Substitutions in a minibinder against an MmpL domain protein

The target was an MmpL domain protein from Perkinsus olseni, possibly a single domain of it.

Target sequence: MYVAATGEGDQKEFVWRVTDDVKVKAKLWKGMVFMDIRKYYDEGRKPTQKGVFLNVEKYEKVMARQEMVTAALKWLEEGGRAKSSVLTGVLRNDSTFIDPDGAVIMEIDKGLKVKVYSFKGLYLVDIRSYFKGNATKKGISLKPDVYFKVAAWKDWSKAVAVVKKVNGLPVN

Starting binder sequence: MTDYSKLSDDELIQMMVSIYRNALIENGKEEAAYFRDIMLNMFKENPDSPFATPENIKRLEDEFDKLQ

Predicted complex (target, then binder):
């Protein structure tokens, strides 16, 4: 873990530097707290456009997909051809499908999907905004261990509550 | 306006302490220290916040120290 520059964790946000270039933030915006998942450059100082800015409901849904992501990774490791018992359970959910490139797509909410795919010998978990069925540039691809580390963080809701309380917002 | 955002200072401090305690258990000392520093910075870098009082900062530091 890298200690961030002075000023991280100001009143408007709770920051978690998950890796050298990935931060998760509970961030105050226009009177509400959102969860931001984003790639950064310049030793974590400057944001990129590779990220998603989610309300708490959407964030919770993305991070609740650990079992589906695990099954999708297993299916891809098996070459995308065998029906494993684990993936069969995942695919019974009518919001999950295989795209033409063999990636496993999970529809999380209107305009938000999680995609588990293979690229250049790596498996990746993509969280991305869609508009009228088309992927937008507002998204981030995470290594699976990074996705699971973020999803395992149970205190994200307390981090949201802390930001709300410090800024005089209702916590419930 | 009546709102529940006026959680007592004690409740805010206990939420922060809980985040630190759970990070010690789940993630290890280095990551927990990162979270501790972030939460202290929410007060120390924002002196105009009504919660950024010397009493609250001292109390939060004392609570973190107890969890060594």
């Amino acid at each position: 873990m890298y200690v961030a520059a002075t000023g991280e964790g100001d009143q408007k946000e709770f920051v978690w530097r998950v890796t050298d270039d990935v931060k998760v933030k509970a961030k105050l915006w226009k009177g509400m707290v959102f969860m931001d998942i984003r790639k950064y450059y310049d030793e974590g100082r400057k944001p990129t456009q590779k990220g998603v800015f989610l309300n708490v409901e959407k964030y919770e849904k993305v991070m609740a997909r650990q079992e589906m992501v695990t099954a999708a990774l297993k299916w891809l490791e098996e070459g995308g051809r065998a029906k494993s018992s684990v993936l069969t359970g995942v695919l019974r959910n009518d919001s999950t499908f295989i795209d033409p490139d063999g990636a496993v797509i999970m529809e999380i909410d209107k305009g938000l999907k999680v995609k588990v795919y293979s690229f250049k010998g790596l498996y990746l978990v993509d969280i991305r905004s869609y508009f009228k069925g088309n992927a937008t540039k507002k998204g981030i691809s995470l290594k699976p261990d990074v996705y699971f580390k973020v999803a395992a963080w149970k205190d994200w809701s307390k981090a949201v509550a802390v930001v709300k309380k410090v800024n005089g917002l209702p916590v419930n | 306006m009546t709102d529940y955002s006026k959680l007592s200072d004690d409740e805010l401090i206990q939420m922060m302490v809980s985040i630190y305690r759970n990070a010690l258990i789940e993630n290890g000392k280095e990551e927990a220290a990162y979270f501790r520093d972030i939460m202290l910075n929410m007060f120390k870098e924002n002196p105009d916040s009504p919660f950024a009082t010397p009493e609250n900062i001292k109390r939060l530091e004392d609570e973190f120290d107890k969890l060594q």

All structures and effects on binding described here were inferred by computation, and none was observed experimentally.

Round 1 changed phenylalanine 35 to leucine in the binder's second helix, where the ring had rested against target Phe14, Trp16 and Trp153. The variant's predicted grip was looser than before, and the starting design remained the parent sequence. Leucine reached only Phe14, and binder Glu31 lost its hydrogen bond to target Trp16. The smaller side chain probably could not span this aromatic cluster.

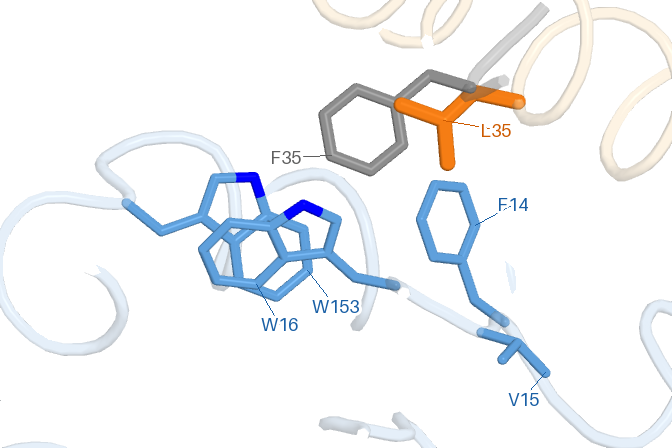
Phenylalanine 35 to leucine near target Phe14, Trp16 and Trp153, with the old side chain gray, the new one orange and target residues blue. The close-ups each come from a single predicted structure, whose polar contacts are dashed; the text goes by what most predictions agree on, which may be fewer bonds.

Round 2 combined methionine 15 to leucine with phenylalanine 43 to leucine. Met15, in the first helix, had touched target Ala161 and Val162, while Phe43, in the second, had only grazed Val166. With these substitutions the modelled interaction was reinforced, and the variant became the parent sequence. Leu15 lay against target Lys158 and Ala161, Leu43 settled onto Val166, and binder Ser49 gained a hydrogen bond to the Val166 backbone. Leucine may fit this helical surface more closely, although neither substitution could be credited alone.

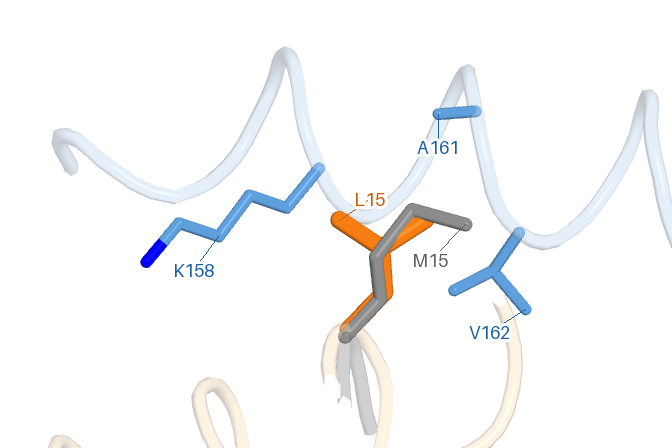
Methionine 15 to leucine near target Lys158, Ala161 and Val162.

Round 3 changed leucine 12 to lysine in the first helix, at a contact with target Val162, Lys165 and Val166. The computed verdict was strongly detrimental, and the parent sequence was kept. No reliable binding arrangement emerged. A positive charge among valines and beside another lysine was probably costly.

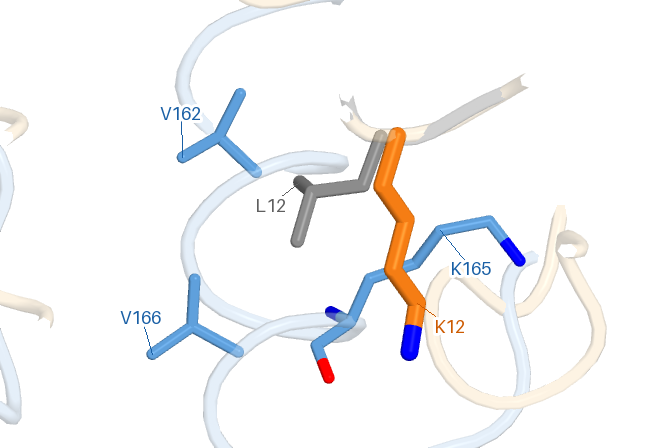
Leucine 12 to lysine, overlaid on the parent pose, with target Val162, Lys165 and Val166.

Round 4 changed leucine 15 to asparagine, replacing a side chain that met target Lys158 and Ala161. This form of the binder was predicted to grip less tightly and was dropped. Asparagine kept the Lys158 contact but lost Ala161, suggesting that a polar amide covered this nonpolar spot poorly.

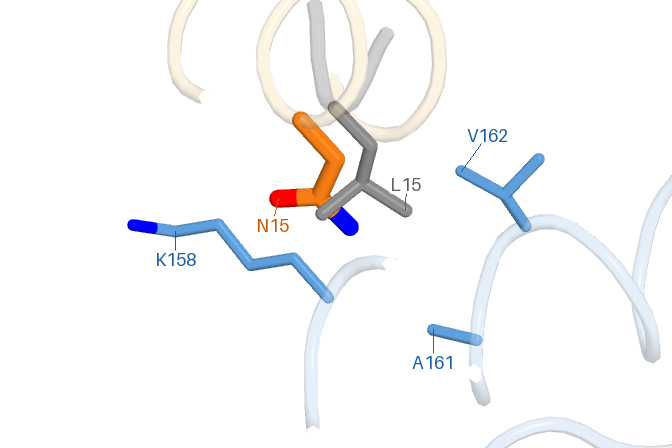
Leucine 15 to asparagine near target Lys158, Ala161 and Val162.

Round 5 changed serine 18 to alanine in the first helix, where serine had touched and hydrogen-bonded to target Lys158. The expected grip was about as tight as before, so the parent sequence stood. Alanine still touched Lys158 without the hydrogen bond. That bond apparently added little, perhaps because water could satisfy the lysine equally well.

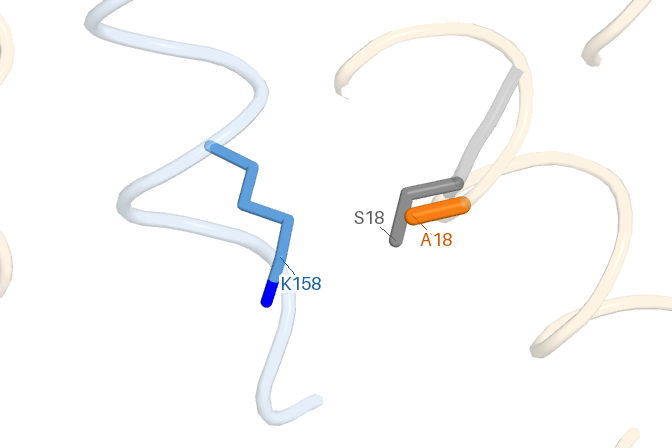
Serine 18 to alanine beside target Lys158.

Round 6 paired glutamine 14 to alanine with leucine 15 to lysine. Gln14 had made no lasting contact with the target, whereas Leu15 had adjoined its Lys158 and Ala161. The pair severely undermined the predicted interaction and was discarded. The complex could not be modelled with confidence. A new positive charge next to target Lys158 was the likelier cause, consistent with round 4, but it was not isolated.

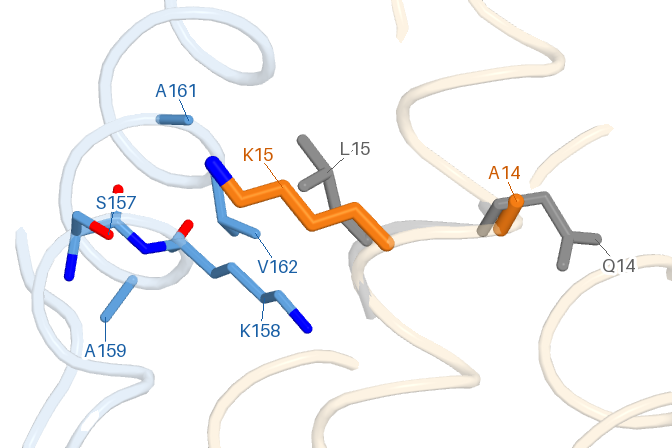
Leucine 15 to lysine and glutamine 14 to alanine, overlaid on the parent pose, with target Lys158, Ala161 and Val162.

Round 7 changed leucine 12 to glutamine, at the site facing target Val162, Lys165 and Val166. The substitution was predicted to be highly detrimental and was not retained. The binder's placement became uncertain. Since glutamine is uncharged, this result and round 3 suggested that polarity itself was unwelcome here.

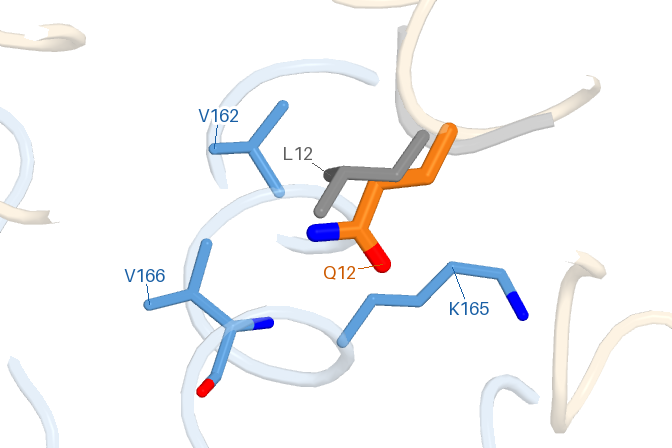
Leucine 12 to glutamine, overlaid on the parent pose, with target Val162, Lys165 and Val166.

Round 8 changed tyrosine 34 to phenylalanine in the second helix. Tyrosine had contacted target Tyr2, Ala4, Val15, Trp16 and Arg17 and hydrogen-bonded to the Arg17 backbone. The phenylalanine form gripped more tightly in the prediction and became the parent sequence. Its ring touched only Val15 and Arg17, while binder Glu31 took up a hydrogen bond to the Arg17 backbone and lay against Trp16 and Arg17, giving up its hydrogen bond to Trp16. Removing the hydroxyl may have let Glu31 settle better along this target strand, but the contacts did not fully explain the gain.

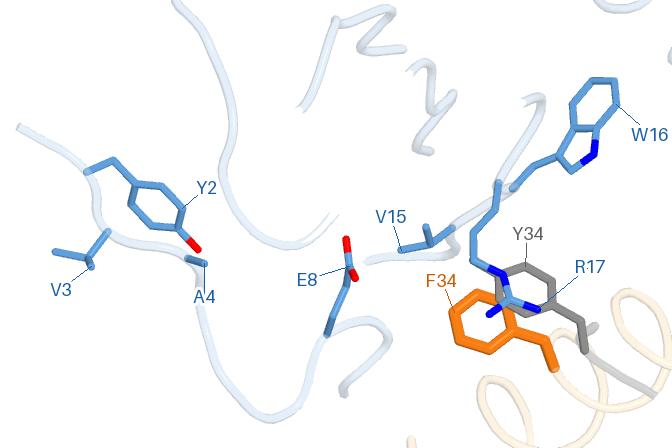
Tyrosine 34 to phenylalanine near target Tyr2, Val15, Trp16 and Arg17.

Round 9 combined methionine 16 to glycine with asparagine 27 to aspartate, both in the first helix. Met16 had rested on target Val162, and Asn27 had just brushed target Trp16. The predicted grip was far looser, and both substitutions were rejected. No dependable pose was found. Glycine removes a hydrophobic side chain and tends to destabilize helices, though the added charge at position 27 could also have contributed.

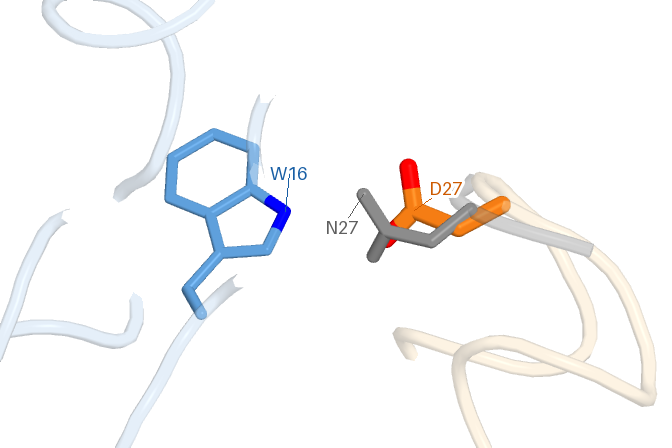
Asparagine 27 to aspartate, overlaid on the parent pose, with target Trp16.

Round 10 paired methionine 16 to tryptophan with phenylalanine 35 to tyrosine. The old residues had contacted target Val162 and target Phe14 and Trp16, respectively. Together the substitutions greatly weakened the computed interaction, leaving the parent sequence in place. Without a trustworthy model, a crowded tryptophan and a buried tyrosine hydroxyl both remained possible causes.

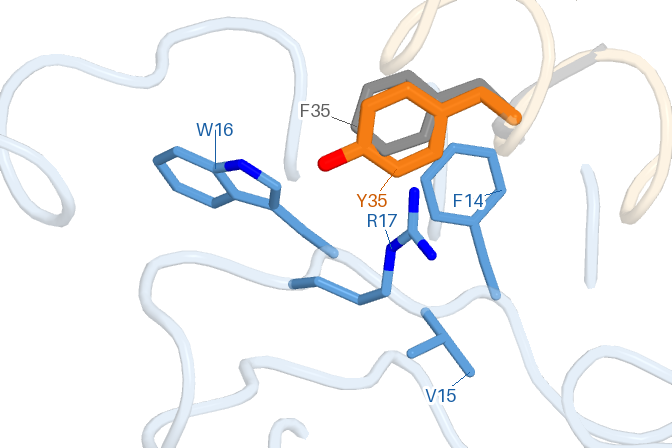
Phenylalanine 35 to tyrosine, overlaid on the parent pose, with target Phe14, Val15 and Trp16.

Round 11 changed isoleucine 19 to tyrosine in the first helix, where isoleucine had bridged target Phe14 and Lys158. The prediction rated this as very detrimental, and it was set aside. The binder took up no convincing position. The space between the target's strand and helix was probably too confined for a large ring with a polar tip.

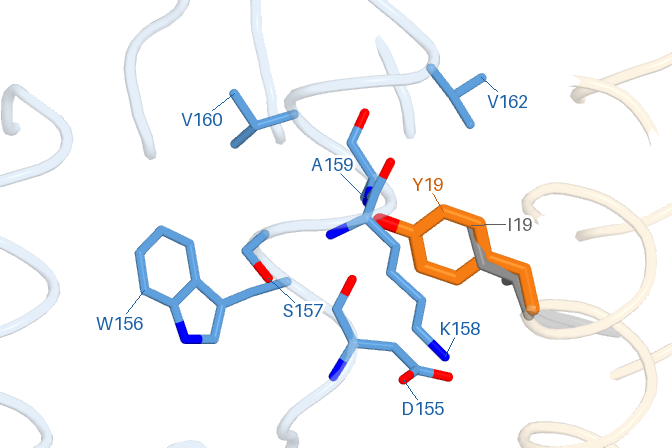
Isoleucine 19 to tyrosine, overlaid on the parent pose, with target Asp155, Lys158, Ala159 and Val162.

Round 12 changed serine 5 to leucine in the binder's N-terminal loop, which had lightly touched target Val171 and Asn172 at this position. The leucine form was expected to grip much less tightly and was not adopted. Its pose was unresolved. Such marginal contacts did not account for so large a loss, although serine may have helped shape the loop.

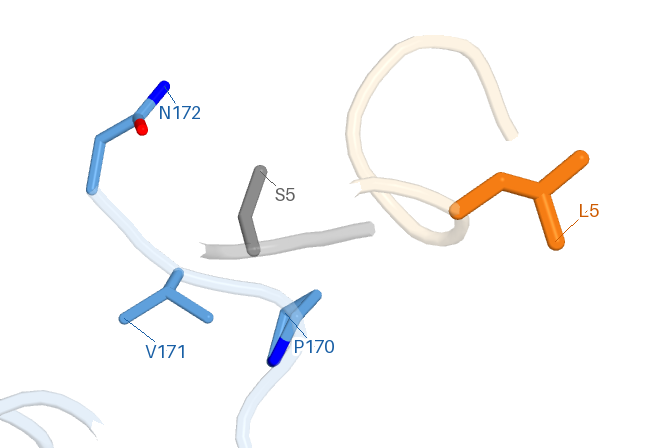
Serine 5 to leucine, overlaid on the parent pose, with target Pro170, Val171 and Asn172.

Round 13 combined isoleucine 19 to glycine with isoleucine 38 to valine. Ile19 had met target Phe14 and Lys158, and Ile38, in the second helix, had met Gly9, Phe14 and Val15. The modelled grip was much looser than before, so the parent sequence was unchanged. No credible complex was obtained. Both substitutions removed nonpolar bulk around target Phe14, glycine far more so, but their effects could not be separated.

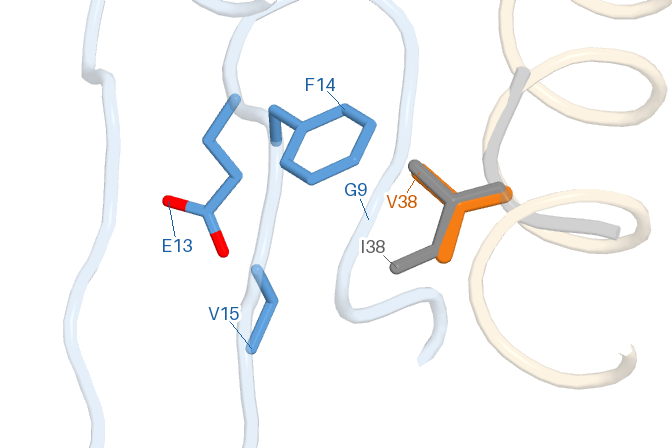
Isoleucine 38 to valine, overlaid on the parent pose, with target Gly9, Phe14 and Val15.

Round 14 changed leucine 12 to methionine. In the current parent sequence, leucine had touched target Val162 and Lys165. The substitution reinforced the predicted interaction and was carried forward. Methionine kept those contacts and extended to target Ala161 and Val171. Binder Asp9 also formed a salt bridge with target Lys165, and binder Met1 and Met42 reached target Trp156 and Val166, respectively. A longer, flexible side chain probably filled the site better while remaining nonpolar, unlike lysine or glutamine.

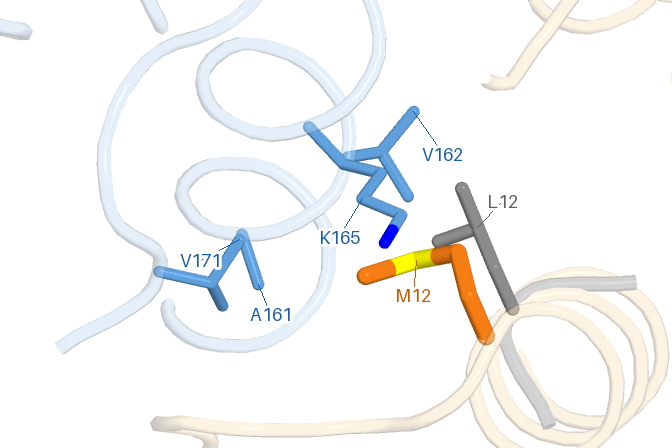
Leucine 12 to methionine near target Ala161, Val162, Lys165 and Val171.

Round 15 paired leucine 7 to phenylalanine with methionine 12 to tryptophan. Leu7, in the N-terminal loop, had skimmed target Lys165, while Met12 had contacted Ala161, Val162, Lys165 and Val171. The computed verdict was sharply detrimental, and neither substitution was kept. The models gave no secure placement. Rigid tryptophan may have overfilled the site that methionine fitted, though Phe7 could have shared the blame.

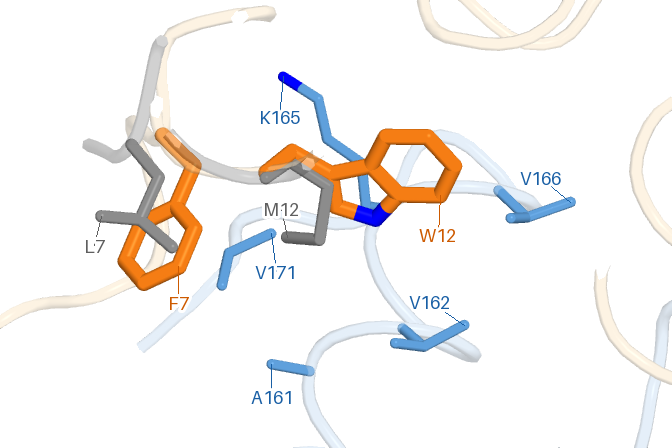
Methionine 12 to tryptophan and leucine 7 to phenylalanine, overlaid on the parent pose, with target Ala161, Val162, Lys165 and Val171.

Round 16 combined serine 18 to asparagine with phenylalanine 35 to tryptophan. Ser18 had hydrogen-bonded to target Lys158, and Phe35 had sat against Phe14, Trp16 and Trp153. This form was predicted to grip far less tightly, and the parent sequence was retained. Its binding mode could not be established. Because position 18 had tolerated alanine, crowding of the aromatic cluster was a plausible cause, but asparagine was never tested alone.

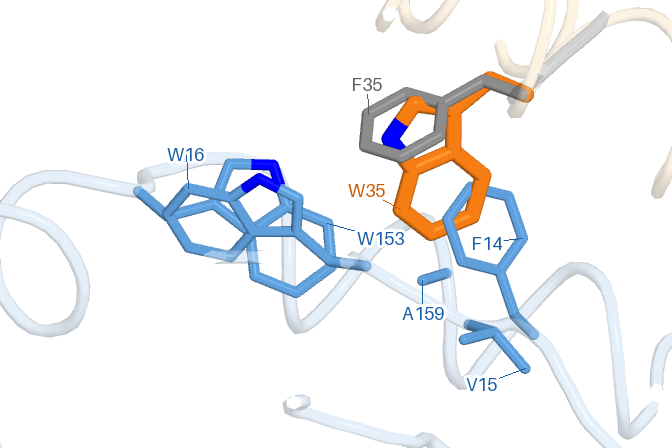
Phenylalanine 35 to tryptophan, overlaid on the parent pose, with target Phe14, Trp16 and Trp153.

The best design was the round 14 variant, which carried Met12, Leu15, Phe34 and Leu43. It was predicted to bind far better than the starting design, with a confidently modelled interface.

Final binder sequence: MTDYSKLSDDEMIQLMVSIYRNALIENGKEEAAFFRDIMLNMLKENPDSPFATPENIKRLEDEFDKLQ

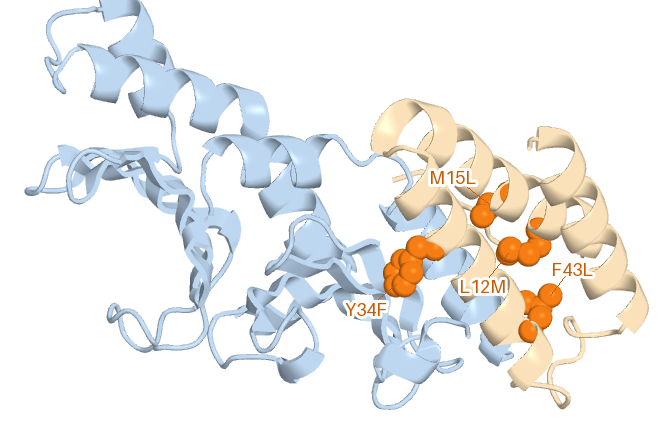
The final complex, with the target pale blue, the binder pale orange and side chains that differ from the start as orange spheres.

Overall, the predictions favored closely fitted nonpolar side chains on two target surfaces. Along the target helix from Lys158 to Val166, they favored methionine at binder position 12 and leucine at 15 and 43, the leucines having been adopted together, with Met16 retained against target Val162. Around the target strand from Phe14 to Arg17, they favored phenylalanine at binder positions 34 and 35, with Ile19 and Ile38 retained against target Phe14. Polar contacts bordered these surfaces, including binder Asp9 with target Lys165, Glu31 with target Arg17 and Asn22 with target Asp155. These were not tested directly, and the hydrogen bond from binder Ser18 appeared dispensable.

The predictions disfavored polar or charged residues at binder positions 12 and 15, tyrosine at 19, and leucine at 5 or 35. On the weaker evidence of paired substitutions, they also argued against glycine at 16 or 19, tryptophan at 12, 16 or 35, and tyrosine at 35.